# Minibinder design against a Sphingomonas NTP transferase domain-containing protein

The binder covered a surface of helices, loops and a strand on the NTP transferase domain-containing protein from Sphingomonas, where hydrophobic side chains lay alongside polar and positively charged ones. The starting design was a 63-residue minibinder that met this surface with two helices.

Target sequence: MRAAIILAAGASRRFGRQDKLRARLQGRPLLDHVIEHARASGARPIIVVVSRRTTLEGVRQVRAWKARDGLSVTLAAGFKALRPIDREVLIFLGDMPFAAAPPMRLKPGIDAVRPWCSGMPGHPMLVRTRAAREALTSGDRGLAGKLRTAAVRGGPASILDVDTQRILRRARYHGSRGAAPRCKEALKTGR

Starting binder sequence: MSLLELIHRVLKRETAKFERKMQEEKRRQGVEELDKDDEPVRKLYDQHEDNFFREVGKALAAQ

Here is the predicted structure of the unmutated complex.
Amino acid sequence: MRAAIILAAGASRRFGRQDKLRARLQGRPLLDHVIEHARASGARPIIVVVSRRTTLEGVRQVRAWKARDGLSVTLAAGFKALRPIDREVLIFLGDMPFAAAPPMRLKPGIDAVRPWCSGMPGHPMLVRTRAAREALTSGDRGLAGKLRTAAVRGGPASILDVDTQRILRRARYHGSRGAAPRCKEALKTGR
Amino acid sequence: MSLLELIHRVLKRETAKFERKMQEEKRRQGVEELDKDDEPVRKLYDQHEDNFFREVGKALAAQ
Repeated sequence: MRAAIILAAGASRRFGRQDKLRARLQGRPLLDHVIEHARASGARPIIVVVSRRTTLEGVRQVRAWKARDGLSVTLAAGFKALRPIDREVLIFLGDMPFAAAPPMRLKPGIDAVRPWCSGMPGHPMLVRTRAAREALTSGDRGLAGKLRTAAVRGGPASILDVDTQRILRRARYHGSRGAAPRCKEALKTGR
Repeated sequence: MSLLELIHRVLKRETAKFERKMQEEKRRQGVEELDKDDEPVRKLYDQHEDNFFREVGKALAAQ
């Protein structure tokens, strides 16, 4: 069975400490857009990891104590809420309101799958629950570099977060100076 | 219009175009699911990526 975890703790400090739960797109909180993508994926249950509880309907909320200590703490809180039958997990980021889940499967020998676009790893990331739990006990950088990961093609939506500076830089390059870099399929781990 | 709203607007438009082309390709091949390693499908993904970033750049220049 496949669950979803949405990482919404540790608000983006790069944007001057704005609360991601309060930022809006089309009159709705960004997190609501991410929850809609998780629902559309068919994953159940949907677990939202937050630093402070808020009003959310139809999902499980889990508080990550000390989320400032890193991504591993946030992920561990989400994984603690999983049931034994939840053998695969889609991991969404709360600051990526455009990222829908493409079709992804975990083949034998592969512990994670994620989309790629423009030479960048994207989200959501599908992981094998057991492998992800083991990876989380061996470091403090979440899952980065710890899982045998396959890539699938993704569109631009898979790499867009609310930190638009990287996107602006790339868009200025494409719009004014030349052809886009080719998208490469690559085996990568991270975020 | 905020940058986030501009990006969302361009993304929504370009994704709709991409999805239409994907449906047309499904019909042409007579399949319900496309093989993402198939050359026509790869070209559609490359085109979508290029179109999106180009259109964002154009929208920024117009503002």

On binder helix 1, L4, H8 and L11 gathered around target F98, L3 and I7 rested on target T164, and E5 and H8 hydrogen-bonded to target Q26. Helix 2 ran from target R153 and S118, met by binder Y45, D46 and E49, across P156 and L160 to the target helix bearing L168, A171 and H174. All structures and binding outcomes here were computed, and none was measured. Each round applied its substitutions to the running best.

1. The E5M+L11S variant showed a loss in predicted affinity and was set aside. On helix 1, E5 had hydrogen-bonded to the backbone of target Q26, while L11 had lain against target F98, A157 and L160. The variant could not be placed reliably, so its contacts were unknown. A small, polar serine would probably cover that hydrophobic patch poorly, although its effect was not separated from that of E5M.

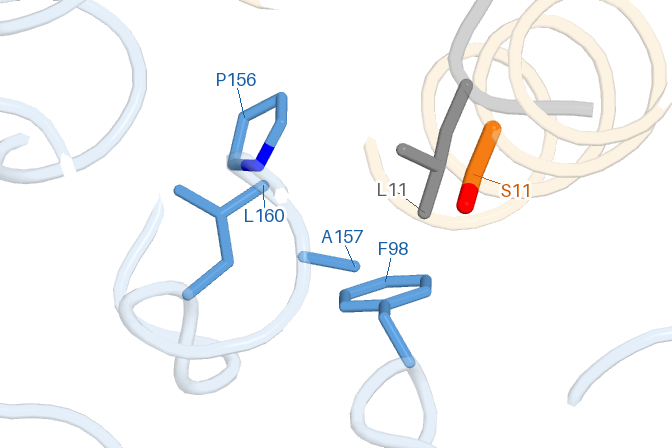
L11S with target F98, P156, A157 and L160; close-ups show the old side chain in gray, the new one in orange and target residues in blue. Here and below, any dashes link polar atoms that lie close in one sampled model; the text goes by what most predictions agree on, which may be fewer bonds.

2. Following L11D+Y45D, predicted affinity decreased sharply against the running best, and the starting design was kept. Binder L11 had covered the patch beside target F98, and Y45 on helix 2 had rested on target R153 and G154. No dependable model of the new complex emerged. Both aspartates removed packing surface, and the one at position 11 may also have forced a charge into nonpolar surroundings.

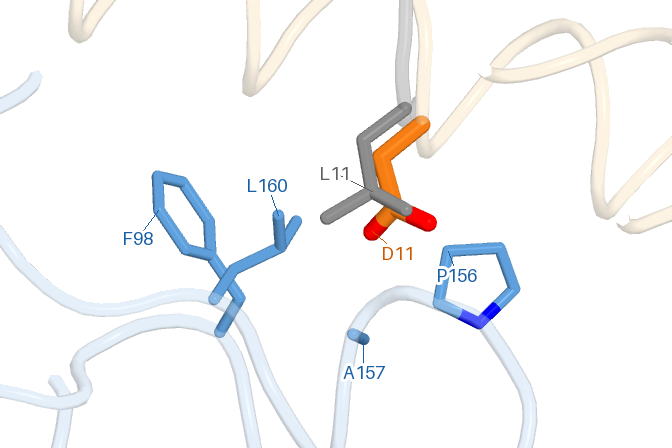
L11D with target F98, P156, A157 and L160.

3. Here E5V+H8M+K12L was examined. Predicted binding was essentially unaffected, and the substitutions were not carried forward. V5 gave up the hydrogen bond to the backbone of target Q26. M8 still lay against target L25 and F98 but lost the histidine's contacts with Q26, and position 12 only grazed Q26 before and after. Nearby packing shifted, with binder L4 trading target F98 for T164 and binder I7 reaching L160 and L168. The Q26 hydrogen bonds therefore appeared dispensable, or at least replaceable by other contacts.

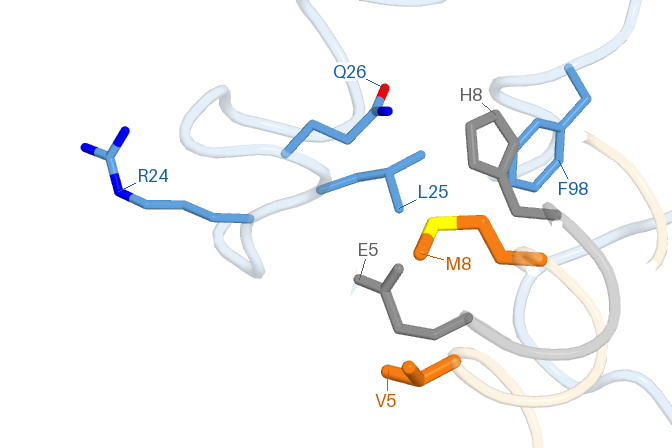
H8M and E5V with target R24, L25, Q26 and F98.

4. Next came K12F+F52Y+V56H, which greatly worsened modelled binding and was dropped. K12 had hardly reached the target, but on helix 2, F52 had sat against target P156 and L160, and V56 against A171. The variant's position on the target was uncertain. Tyrosine and histidine brought polar groups to two nonpolar contacts, a plausible cost that could not be assigned to either alone.

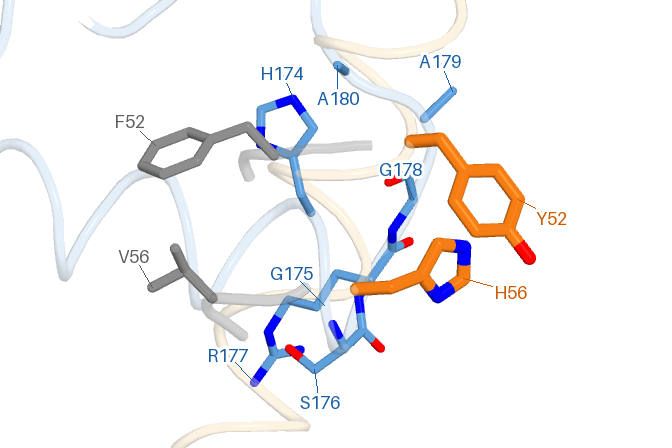
F52Y and V56H, overlaid on the earlier design's pose, with target H174, G175, S176, R177, G178, A179 and A180.

5. The predicted interaction between the target and the E49K+F52Y+L60E variant suffered badly, leaving the running best unchanged. E49 had touched target C117 and hydrogen-bonded to S118, including its backbone, while L60 had leaned on target L168. With no trustworthy placement of the variant, the reasons could only be inferred. Lysine cannot accept hydrogen bonds as glutamate does, glutamate is a poor partner for a leucine, and F52Y again added a hydroxyl at a hydrophobic site.

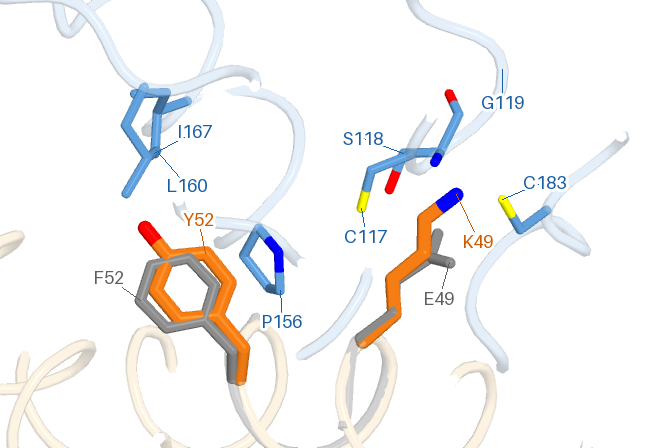
E49K and F52Y, overlaid on the earlier design's pose, with target residues including C117, S118, P156 and L160.

6. The F52I variant gave a large loss in predicted affinity and was not kept. F52 had packed against target P156 and L160, and with isoleucine there the binder had no well-defined position on the target. Because this substitution stood alone, it indicated that hydrophobicity was not enough at position 52. The site probably needed the reach and flat face of the phenyl ring, which a shorter, β-branched side chain lacks.

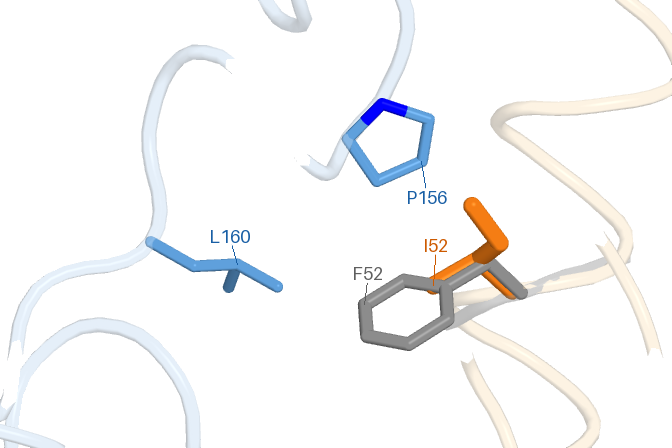
F52I, overlaid on the earlier design's pose, with target P156 and L160.

7. After L4F+E5L+D50W, computed affinity decreased relative to the running best, which stayed in place. L4 had touched target F98, E5 had bonded to the Q26 backbone, and D50 on helix 2 had only brushed target H174 and A180. The new contacts could not be established. Since round 3 had tolerated a hydrophobic residue at position 5, the bulky rings at positions 4 and 50 were the likelier causes, though neither was tested alone.

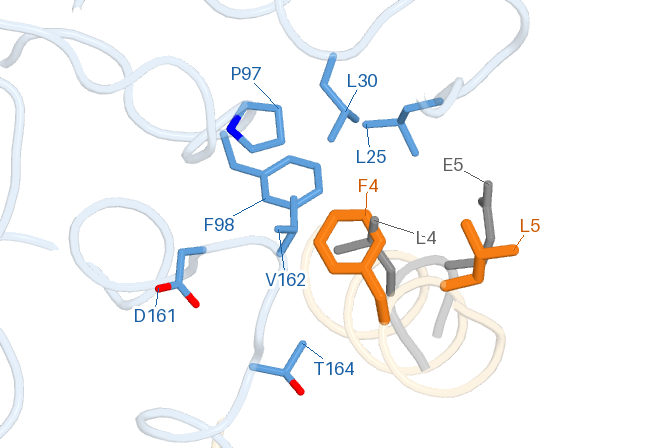
L4F and E5L with target residues including L25, L30, F98, V162 and T164.

8. This round examined L3Y+E5D+Y45W. Predicted binding was greatly enhanced, and all three substitutions entered the running best. Y3 stayed on target T164 but left L168, D5 preserved the bond to the Q26 backbone, and W45 lay on target R153 and G154 as the tyrosine had. Elsewhere, binder I7 moved from target T164 to F98, L4 left F98, and binder F53 gained target P156. The broader indole may have made a better surface for the arginine, as tryptophan often does, but the gain belonged to the set as a whole.

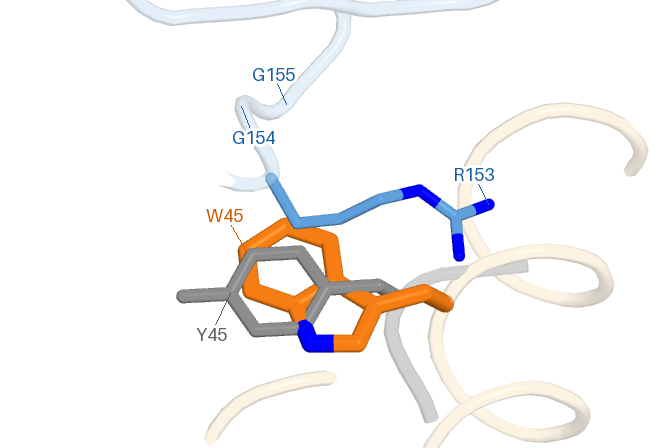
Y45W with target R153, G154 and G155.

9. Then came L4I+L11A, which worsened expected binding and was discarded. L4 had by now settled on target V162, and I4 kept that contact while adding L25 and L30. A11, however, made no consistent contact where leucine had met target F98 and A157. Binder H8 also lost its hydrogen bond to Q26, I7 its contact with I167, and W45 its contact with G154. In line with rounds 1 and 2, removing L11 probably cost more than any new packing supplied.

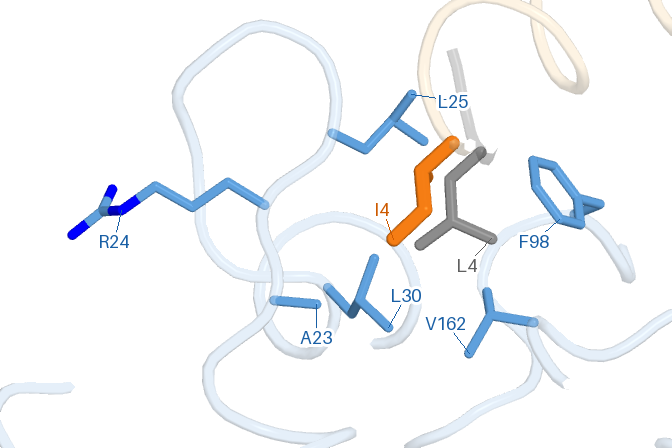
L4I with target A23, R24, L25, L30, F98 and V162.

10. The modelled interaction between the target and the F53W variant benefited, and this became the running best. F53 had contacted target P156, R170, A171 and H174. W53 kept the last three, exchanged P156 for I159 and added a hydrogen bond to target S118. As the only substitution, it earned the credit. Tryptophan likely suited the site because it combines a large packing face with a ring NH that can donate a hydrogen bond.

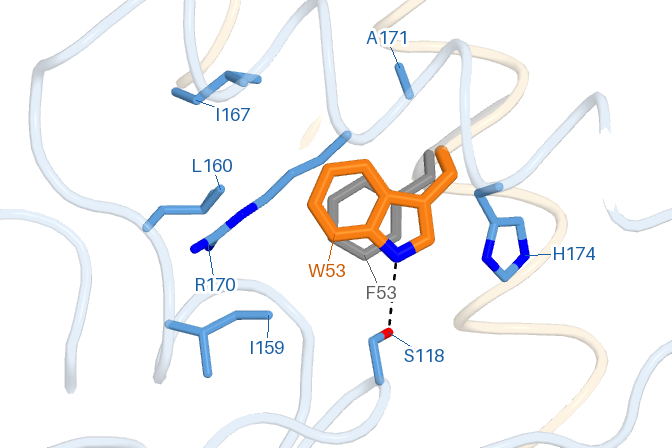
F53W with target S118, I159, L160, I167, R170, A171 and H174.

11. The Y3A+H48Y variant brought a gain in predicted affinity, and both substitutions were carried forward. A3 still touched target T164 despite its small size, and binder L4 now reached T164 too. On helix 2, Y48 kept the histidine's contact with target P156 and extended onto G155. Glycine leaves its backbone exposed to an aromatic ring, which may have helped, as may the reduced bulk at position 3. The two effects were not separated.

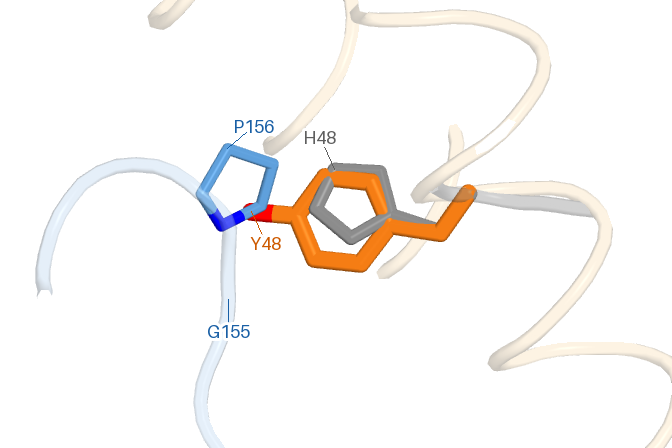
H48Y with target G155 and P156.

12. With I7N+L11I+W53N, predicted affinity fell far below that of the running best, which was retained. I7 had contacted target F98, T164 and I167, and L11 had met F98 and A157. W53 had bonded to target S118 while lying among I159, L160, R170, A171 and H174. The variant yielded no reliable bound arrangement. The asparagines probably stripped hydrophobic packing from both helices, obscuring any effect of the milder L11I.

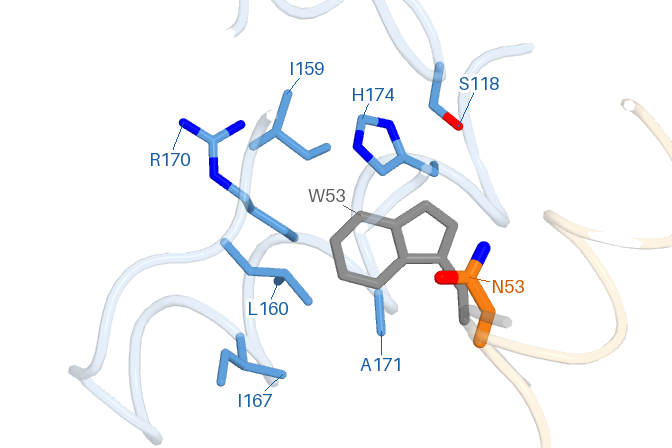
W53N with target S118, I159, L160, I167, R170, A171 and H174.

13. Here D5W+D50L+W53S was tested. Computed binding was greatly diminished, and none of the three was kept. W5 merely skimmed target L25 and Q26 in place of the backbone hydrogen bond. D50, which in the running best hydrogen-bonded to target H174 and formed a salt bridge with R182, became a leucine resting on G175 and G178. S53 retained only target A171 and H174, and binder V56 lost target I167. Given round 10, losing the indole probably mattered, though the lost polar contacts at positions 5 and 50 may have contributed.

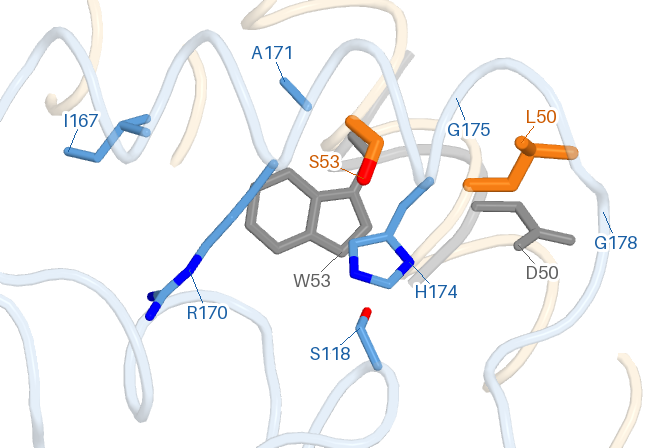
W53S and D50L with target S118, I167, R170, A171, H174, G175 and G178.

14. Next was W45G+E49K, which severely weakened predicted binding and was set aside. W45 had covered target R153 and G154, while E49 had touched C117, hydrogen-bonded to S118 and formed a salt bridge with R153. The variant could not be positioned with confidence. Both substitutions removed partners of target R153, and the lysine may have repelled it. Glycine could also have destabilized helix 2.

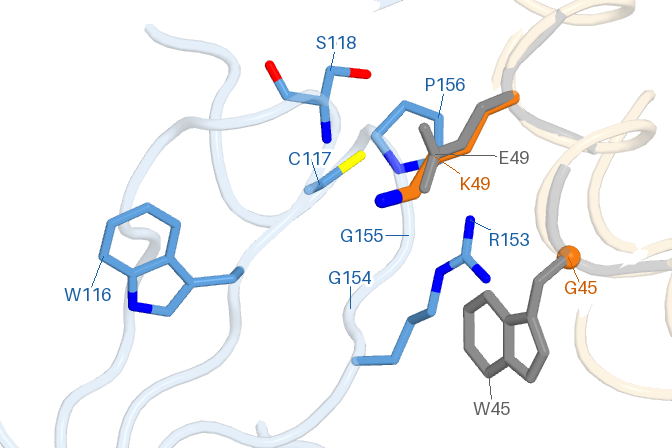
E49K and W45G, overlaid on the earlier design's pose, with target residues including C117, S118, R153 and G154.

15. The predicted interaction between the target and the L4R+Y48F variant suffered heavily, so the running best stood. R4 kept target V162 and hydrogen-bonded to the R24 backbone but left T164, while F48 held target P156 without G155. Binder I7 lost target F98 and T164, E49 lost its bond to S118, and binder R42 came close to the like-charged target R153. These scattered changes suggested that fitting in the arginine, losing the tyrosine hydroxyl, or both had disturbed the seating of the two helices.

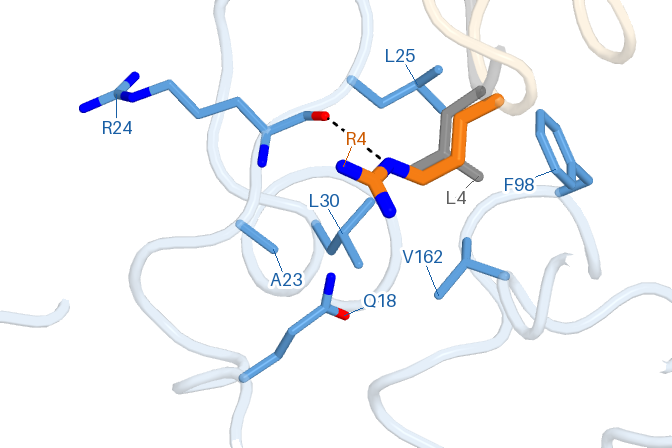
L4R with target Q18, A23, R24, L25, L30, F98 and V162.

16. The D37A variant showed approximate parity in predicted affinity and was not adopted. Position 37 lay in a binder loop, and neither aspartate nor alanine made lasting contact with the target, which probably explained why removing the charge mattered little.

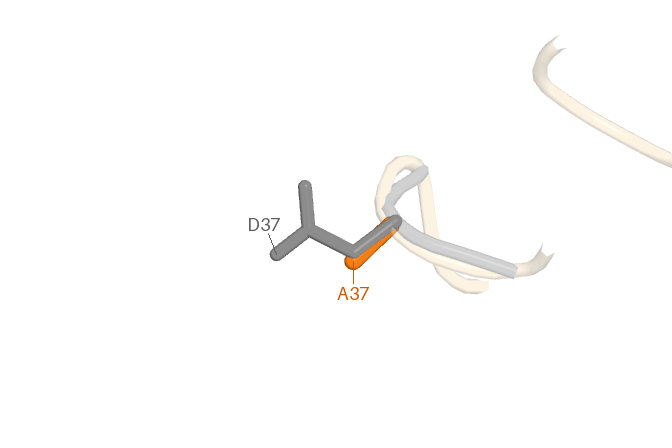
D37A, with no target residue near enough to be drawn.

The best design overall came from round 11 and was predicted to bind far better than the start. Its net substitutions were L3A+E5D+Y45W+H48Y+F53W, and its interface was modelled with confidence.

Final binder sequence: MSALDLIHRVLKRETAKFERKMQEEKRRQGVEELDKDDEPVRKLWDQYEDNFWREVGKALAAQ

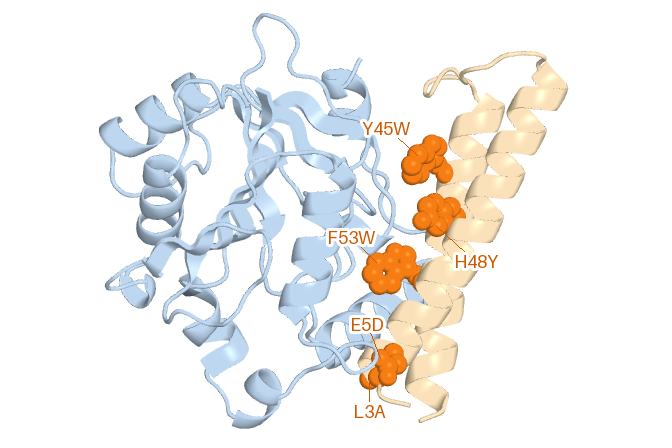
The whole final complex, with the target in pale blue, the binder in pale orange and side chains that differ from the start as orange spheres.

On helix 1, the predictions favored aliphatic side chains: L4 against target V162 and T164, and I7 and L11 around target F98. Alanine sufficed at position 3, and the hydrogen bonds from positions 5 and 8 to target Q26 seemed negotiable. On helix 2, they favored aromatic rings: W45 on target R153 and G154, Y48 on G155 and P156, F52 on P156 and L160, and W53 between S118 and the helix bearing A171. Of these, only positions 52 and 53 were tested by single substitutions. Acidic D46, E49 and D50 complemented target R153 and R182, while V56 and L60 covered the target's I167 and L168 patch.

The predictions disfavored isoleucine in place of F52. With less certainty, because the substitutions came in groups, they also disfavored tyrosine at 52, small or polar residues at 7, 11, 45 and 53, positive charge at 4 and 49, and polar groups at 56 and 60.